Biochemist: The target is the bacterial transcriptional repressor NrdR, with this sequence: MRCPFCGHEDSQVKDSRPTEDGAAIRRRRQCEGCAARFTTFERIQLRDLTVIKSEGGGTKREAFDRDKLLRSVSIAARKRPIDAVMLEKLVSGIQRRLETTGETEVSSKRIGEMVMDGLKGLDSVAYIRFASVYRDFSEAKDFEDFAGSVEEVGRG

The starting minibinder is: SRMIRQIYNIMMLLLKNFEKDFDLSDPDNMEGYEKLKEYIKELQKLKSEKKALKLFVKFLKTFIKYYDDMSDEEFKKEVGV

The two are predicted to dock like this:
């Protein structure tokens, strides 16, 4: 691992432990060239995924970014009683499902639907906030589909 | 109408959660709470489902802003994948 401070390529691992969600290994390193300390994270990536977005009548292609997805669900879950481990598990589960479909491309709409399905079981407010991005609530059809889902969650 | 009742129930759910999530002794939070209540009062006067849906969208934009301090466009950018 190249040192970010001096460029020396050798470092010693001083400590390794799993992250709280168990999806990565956090390693503390010390550069053998300059003795600087830094931290690295190791995650499993089964394959590269491309996200397809419809924008302005065209198509955009972006690499799937796990951290972007996690930030998105975290914003929707802000001030809700959903801990970070639950959100990490949701994101990791979505990534695993996408990686196992055999397809290298996925629409952002499809990913959004997977997030909504997961949030619906966790928190109604987070679900509603996230759904507002992927549905046009000024359209009766979109609202009716959404409202039916909210009523199902609220049934005791 | 059934749709207007559904909108009302969702708005009331969100208002109740806003009250739990924000300290209303803060004037900025109280202003948001009062604005959300104004939208609910407006809804109760509407008979048009189309106008009620437009009102619901305004309610949501105000609601989301207090959680994220984001415009609807910013929220869609940050939450979109």
């Amino acid at each position: 691992m190249r040192c970010p401070f001096c460029g020396h390529e050798d470092s010693q691992v001083k400590d390794s432990r799993p992250t709280e969600d168990g999806a990565a290994i956090r390693r503390r390193r010390q550069c053998e060239g300059c003795a600087a300390r830094f931290t690295t994270f190791e995650r499993i990536q089964l394959r590269d995924l491309t996200v397809i977005k419809s924008e302005g009548g065209g198509t955009k292609r972006e690499a799937f970014d796990r951290d972007k997805l996690l930030r998105s669900v975290s914003i929707a879950a802000r001030k809700r009683p959903i801990d970070a481990v639950m959100l990490e598990k949701l994101v990791s589960g979505i990534q695993r499902r996408l990686e196992t479909t055999g397809e290298t491309e996925v629409s952002s709409k499809r990913i959004g639907e997977m997030v909504m399905d997961g949030l619906k079981g966790l928190d109604s407010v987070a679900y509603i906030r996230f759904a507002s991005v992927y549905r046009d609530f000024s359209e009766a059809k979109d609202f009716e589909d959404f409202a039916g889902s909210v009523e199902e969650v609220g049934r005791g | 109408s059934r749709m207007i009742r559904q909108i009302y129930n969702i708005m009331m759910l969100l208002l109740k959660n806003f009250e739990k999530d924000f300290d209303l002794s803060d004037p900025d939070n109280m202003e948001g709470y009062e604005k959300l209540k104004e939208y609910i009062k407006e809804l109760q006067k509407l008979k048009s489902e189309k106008k009620a849906l437009k009102l619901f969208v305004k309610f949501l934009k105000t609601f989301i802003k207090y959680y994220d301090d984001m415009s609807d466009e910013e929220f869609k950018k940050e939450v979109g994948v």

Structural biologist: Every structure and binding effect we discuss is a computational prediction, not a measurement.

Biochemist: How would you classify the effect of the binder mutations F22V/I64A/D68N/V79L on binding: increased, decreased or unchanged?

Structural biologist: Increased, by prediction, so this mutant becomes the template, our best design so far. N68 trades a salt bridge with target R129 for hydrogen bonds to R129 and the target's I75 and R78, plausibly because an amide both donates and accepts. Binder A64 settles against R129, while V22 nearly loses target K79, and L79 gives up target I75 and V133. No single mutation can take the credit.

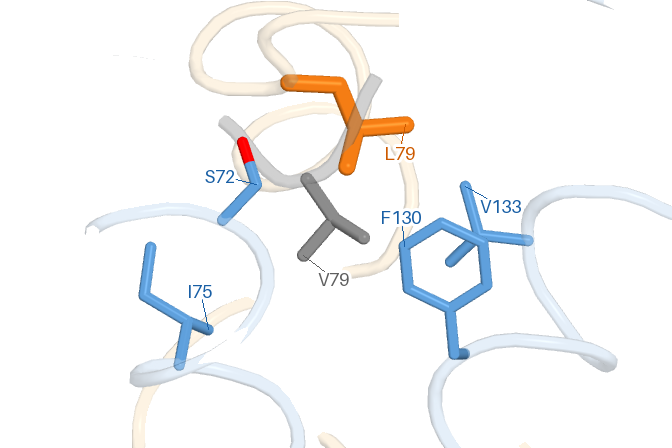
V79L near target S72, I75, F130 and V133, with the old side chain gray, the new one orange and target residues blue. These views use one predicted model apiece and draw its polar contacts as dashes; only those that persist from model to model count as bonds in the text.

Biochemist: Would I10S/V81S likely compromise the binder's hold on the target?

Structural biologist: Yes, likely severely, and no reliable binding pose emerges. In the template, I10 rests on target F143 and F146, and V81 on target S108 and I111. Small, polar serines would probably leave both greasy patches poorly covered.

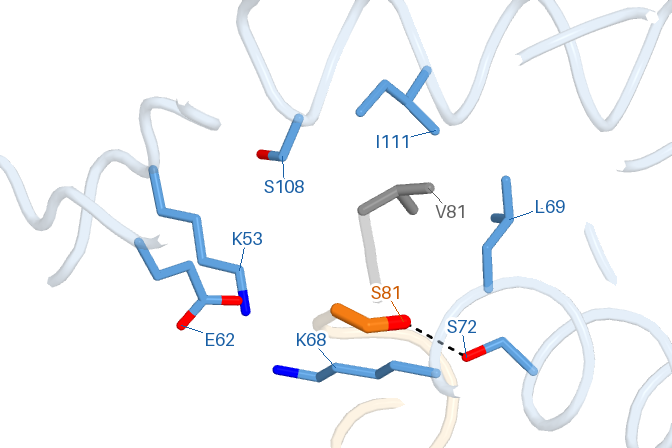
V81S amid target residues including K53, L69, S108 and I111.

Biochemist: Is Q6L/I7K/F56G/D69E expected to increase affinity?

Structural biologist: No; a large decrease is expected, with no trustworthy placement of the binder. Its Q6, I7 and F56 all touch target F143 in the template. Glycine removes a ring that also meets target F137 and F146, lysine brings charge to a nonpolar site, and leucine cannot reproduce Q6's hydrogen bond to target E151. Any of these could matter; binder D69 only grazes the target.

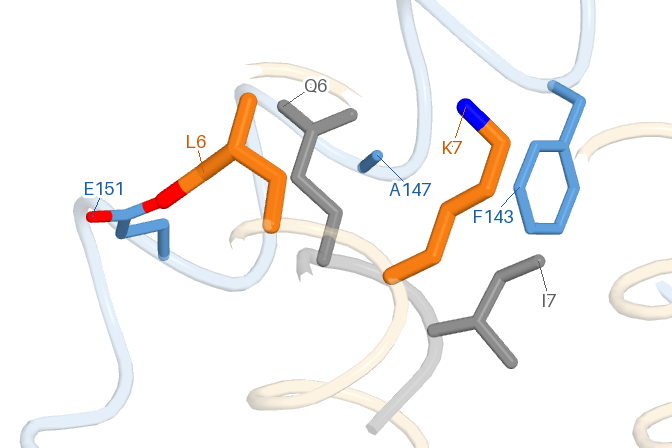
Q6L and I7K beside target F143, A147 and E151.

Biochemist: Does M3F/N17Q/S71D/G80N leave binding increased, decreased or unchanged?

Structural biologist: Decreased, in the prediction. F3 keeps methionine's contacts with target A140, F143 and E144, and Q17 still hydrogen-bonds to target R80. D71 has no lasting contact, and the backbone at binder position 80 switches from target S72 to K53 and K68. Binder L53 and V57 each lose a contact, but no clear cause stands out.

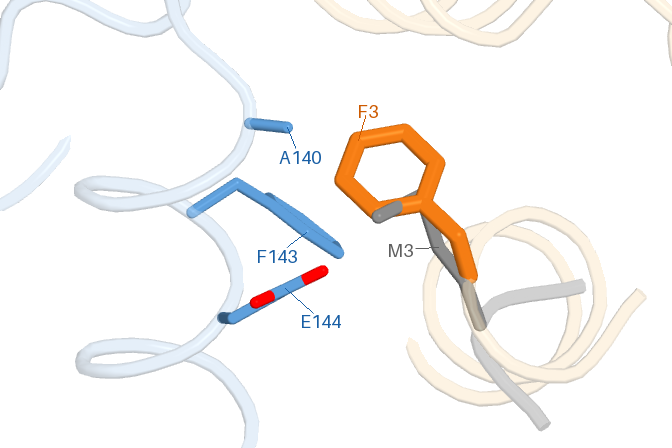
M3F next to target A140, F143 and E144.

Biochemist: Is M3I/R5L/L60P/L79F likely to loosen the hold?

Structural biologist: Yes, it probably weakens greatly. Binder residue 60 moves off target F137 toward S132 and V133, and proline, lacking a backbone NH, may distort the binder's third helix. F79 reaches target V133 but abandons S72 and F130. Binder I3 keeps the old contacts, and position 5 stays off the interface.

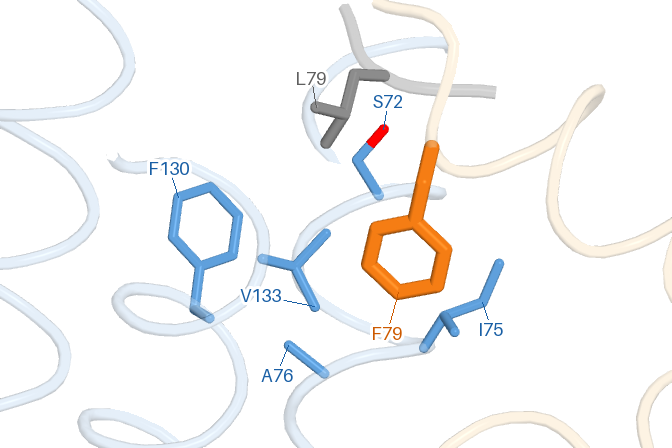
L79F with target S72, I75, F130 and V133.

Biochemist: Should we expect higher affinity from L14I/Y67H?

Structural biologist: No; essentially no change is expected, and the template stays. I14 retains target I128 but loses V125. H67 stays against target K79 and adds a backbone hydrogen bond there, but lets go of target R80. Binder N17 and D21 now lean on R80, which may offset the losses.

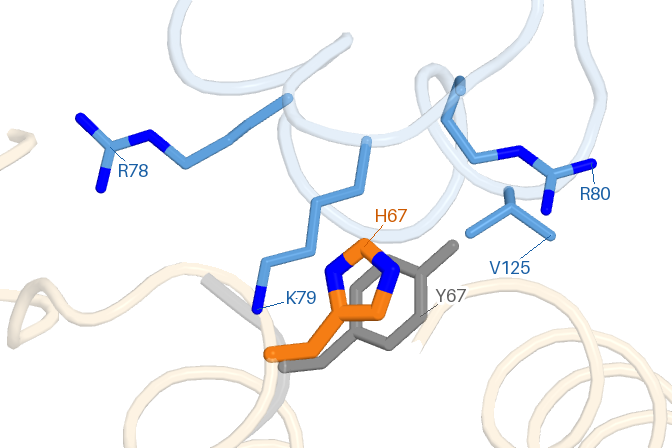
Y67H near target R78, K79, R80 and V125.

Biochemist: How would you classify the effect of F63I/L79V?

Structural biologist: Predicted binding is increased, and this becomes the template. I63 shifts from target V125 to the long side chain of R129. The restored V79 keeps target F130, recovers I75 and V133, and regains its backbone hydrogen bond to target S72. Compact valine seems to fit this site well, so the first mutant may have improved despite its leucine, although I63 could contribute to the gain here.

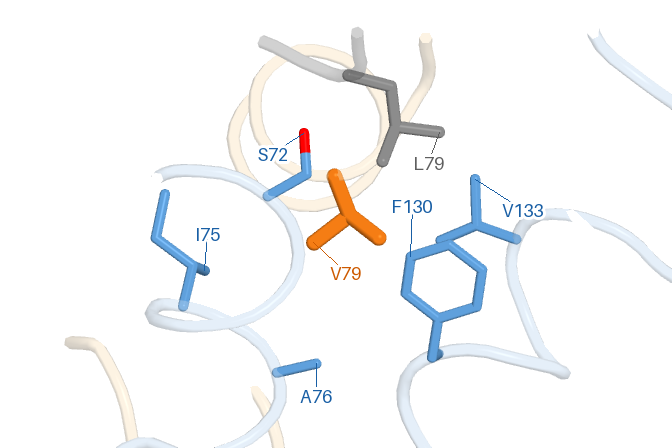
L79V among target S72, I75, F130 and V133.

Biochemist: Would D21R/N68L/K76G/E78D likely compromise the hold?

Structural biologist: Yes, probably drastically; the model cannot dock this mutant with confidence. Binder D21 forms a salt bridge with target R80, which arginine would turn into a repulsion. Leucine cannot make N68's side-chain hydrogen bonds near target I75 and R129. Glycine may also loosen the binder's last helix, where D78 shortens a side chain that lies against target I75.

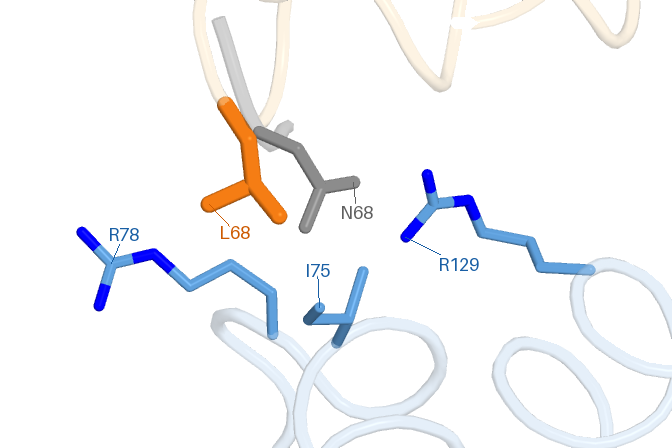
N68L, overlaid on the template's pose, with target I75, R78 and R129.

Biochemist: Is L13F/A64I/F75Y/V81I expected to raise affinity?

Structural biologist: No; it is expected to stay about level, so we keep the template. F13 spreads over target S124, V125 and I128, and I81 adds target I111 and F130 but loses backbone hydrogen bonds to target K53 and Y134. Y75 exchanges contact with target R129 for hydrogen bonds to S72, while binder I64 only brushes the surface. The gains and losses may cancel.

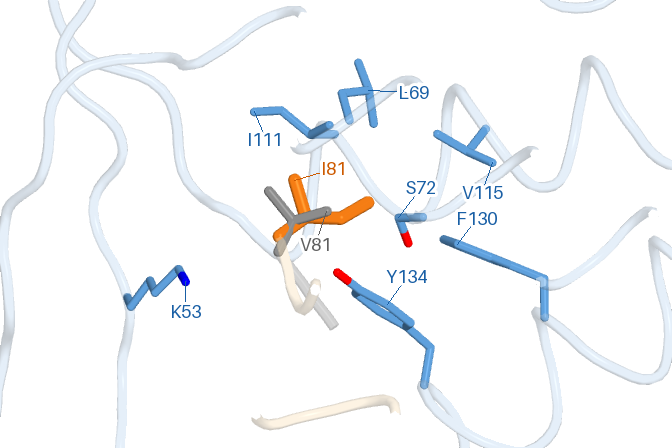
V81I surrounded by target residues including L69, I111, F130 and Y134.

Biochemist: With L14N/I63Y, is binding increased, decreased or unchanged?

Structural biologist: Sharply decreased, by prediction, with no credible pose. Asparagine puts a polar group where L14 covers target V125 and I128. Tyrosine may crowd I63's place against target R129, but the starting design accommodates phenylalanine there, so I suspect the asparagine more.

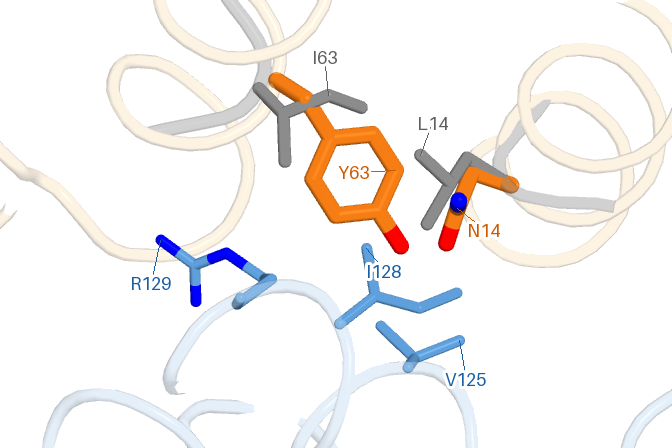
L14N and I63Y, superimposed on the template's pose, with target V125, I128 and R129.

Biochemist: Would I7T/N68D be likely to undermine the hold?

Structural biologist: Yes, a large loss is likely. T7 scarcely reaches target F143, and binder M3 and L53 lose contacts nearby. D68 recovers the salt bridge to target R129 but gives up asparagine's contacts with target I75 and R78. Pairing opposite charges appears not to make up for those combined losses.

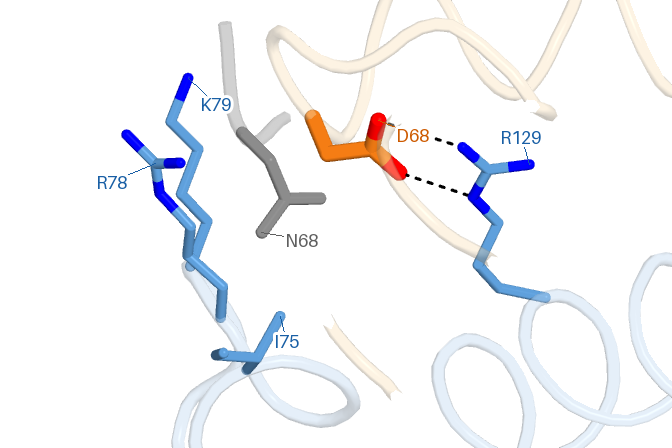
N68D beside target I75, R78, K79 and R129.

Biochemist: Is an increase in affinity expected from D26N/F75Y?

Structural biologist: No; a steep decrease is expected. Y75 again leaves target R129 and hydrogen-bonds to target S72, and binder M3 and L53 lose contacts at the far end. Binder position 26 has no stable target contact in either form. Since F75Y also appears in a mutant predicted to be neutral, these contacts don't settle why this one fares so badly.

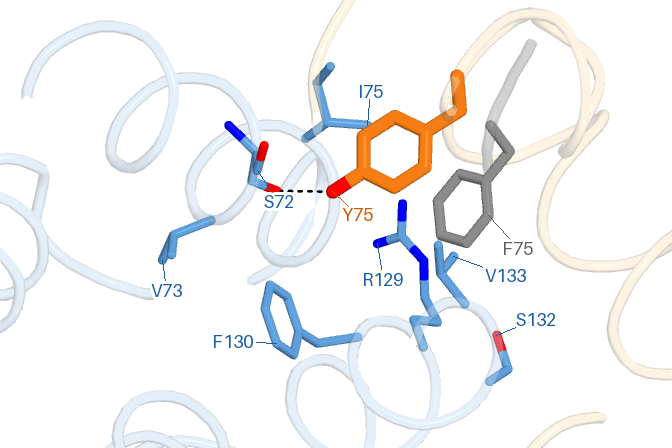
F75Y near target residues including S72, I75, R129 and V133.

Biochemist: Which way would you classify L13Y/Y39E/A64I/D72Y?

Structural biologist: Binding is predicted to increase, making this the template. Y13 rests on target S124, which leucine hardly reached, and the restored I64 lies against target R129. Y72 hydrogen-bonds to the backbone of target S132, where aspartate made no steady contact, while binder E39 stays off the interface. The larger side chains plausibly extend the contact surface, though their separate contributions are unknown.

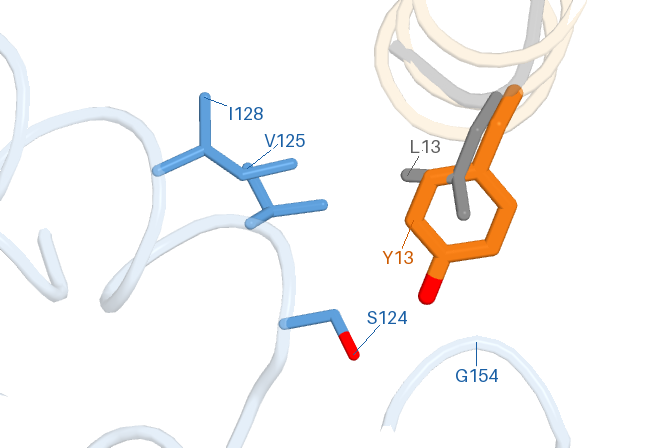
L13Y alongside target S124, V125 and I128.

Biochemist: Would L14M/L53P/F56S/E78Q likely compromise the hold?

Structural biologist: Yes, the predicted damage is large. P53 loses leucine's contacts with target S138, A140 and F143, and S56 keeps only F143 of the target's three phenylalanines there. Binder M3, Q6 and I10 also come away from F143, suggesting that the whole hydrophobic cluster loosens. M14 loses target V125, while Q78 preserves glutamate's contacts.

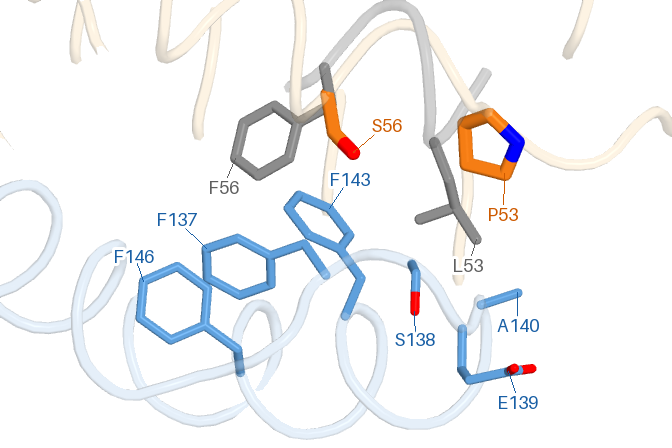
L53P and F56S facing target F137, S138, A140, F143 and F146.

Biochemist: Would you expect L14M/N17D to increase affinity?

Structural biologist: No; a decrease is expected. D17 forms a salt bridge with target R80 in place of asparagine's hydrogen bond, but binder D21 already pairs with that arginine, so a second acid may add little. M14 again keeps target I128 and loses V125. I14 loses the same contact in a mutant predicted to be neutral, so that alone is an incomplete explanation.

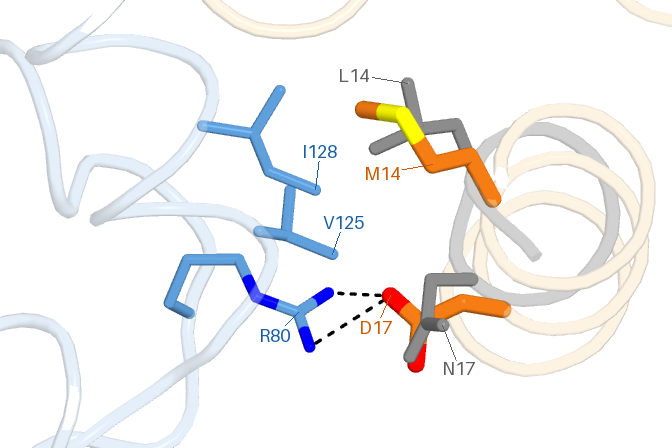
N17D and L14M with target R80, V125 and I128.

Biochemist: For Y13W/L14I/Y72N/V79S, is binding increased, decreased or unchanged?

Structural biologist: Greatly decreased, in the prediction, and the binder shifts position. S79 touches only target S72, giving up valine's hydrophobic partners I75, F130 and V133. W13 moves from target S124 to Y127 and V150, I14 loses target V125, and binder N17 releases target R80. N72 gains contacts with target R129 and V133, apparently too little to compensate.

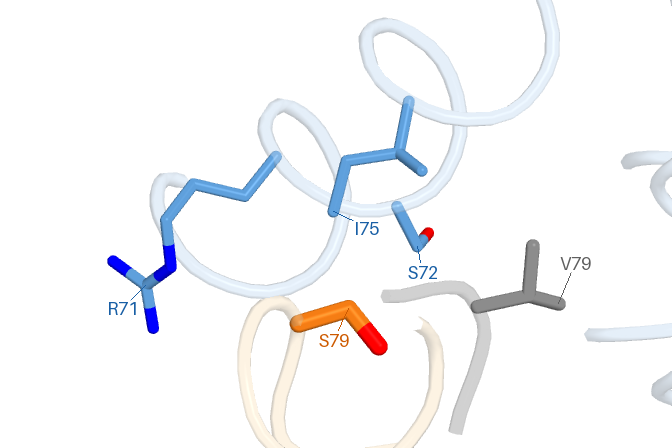
V79S near target R71, S72 and I75, with the old binder overlaid on the new pose.

Biochemist: Which design comes out best overall?

Structural biologist: The template established by L13Y/Y39E/A64I/D72Y. It has a confidently modelled interface and is predicted to bind far better than the start. With positions 64 and 79 back to their original residues, its net mutations are L13Y/F22V/Y39E/F63I/D68N/D72Y, giving: SRMIRQIYNIMMYLLKNFEKDVDLSDPDNMEGYEKLKEEIKELQKLKSEKKALKLFVKFLKTIIKYYNDMSYEEFKKEVGV

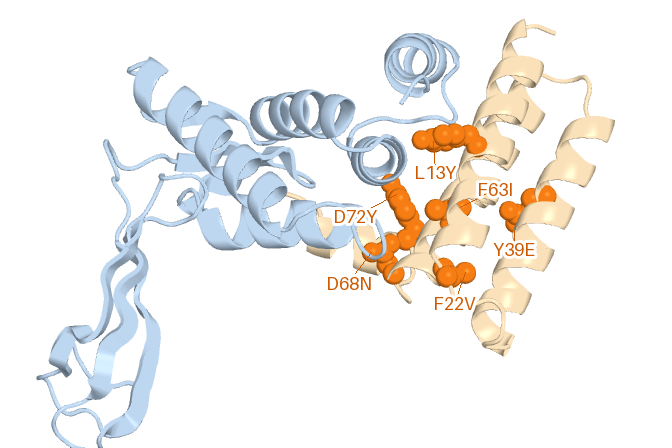
The whole final complex, with the target pale blue, the binder pale orange and side chains that differ from the start as orange spheres.

Biochemist: What does this target want from a binder?

Structural biologist: The predictions favor two hydrophobic anchors with polar contacts between them. At one end, binder M3, I7, I10, L53, F56, V57 and L60 cover the target's aromatic patch around F137, F143 and F146. At the other, binder F75, V79 and V81 fill the surface around target L69, I75, I111, F130 and V133, with backbone hydrogen bonds securing the tail.

Between them, the predictions favor a branched nonpolar side chain at binder position 14 against target I128, and isoleucines at 63 and 64 along target R129. Target R80 pairs with an amide at binder position 17 and an acid at 21, while asparagine at 68 links target R129 to the backbone of I75. Tyrosines at binder positions 13 and 72 extend the edges.

They disfavor small polar residues or glycine in the anchors, proline in the third helix, and a positive charge facing target R80. Acids at binder positions 17 and 68 bring no evident benefit despite forming salt bridges. Because every mutant combines mutations, these preferences remain inferences.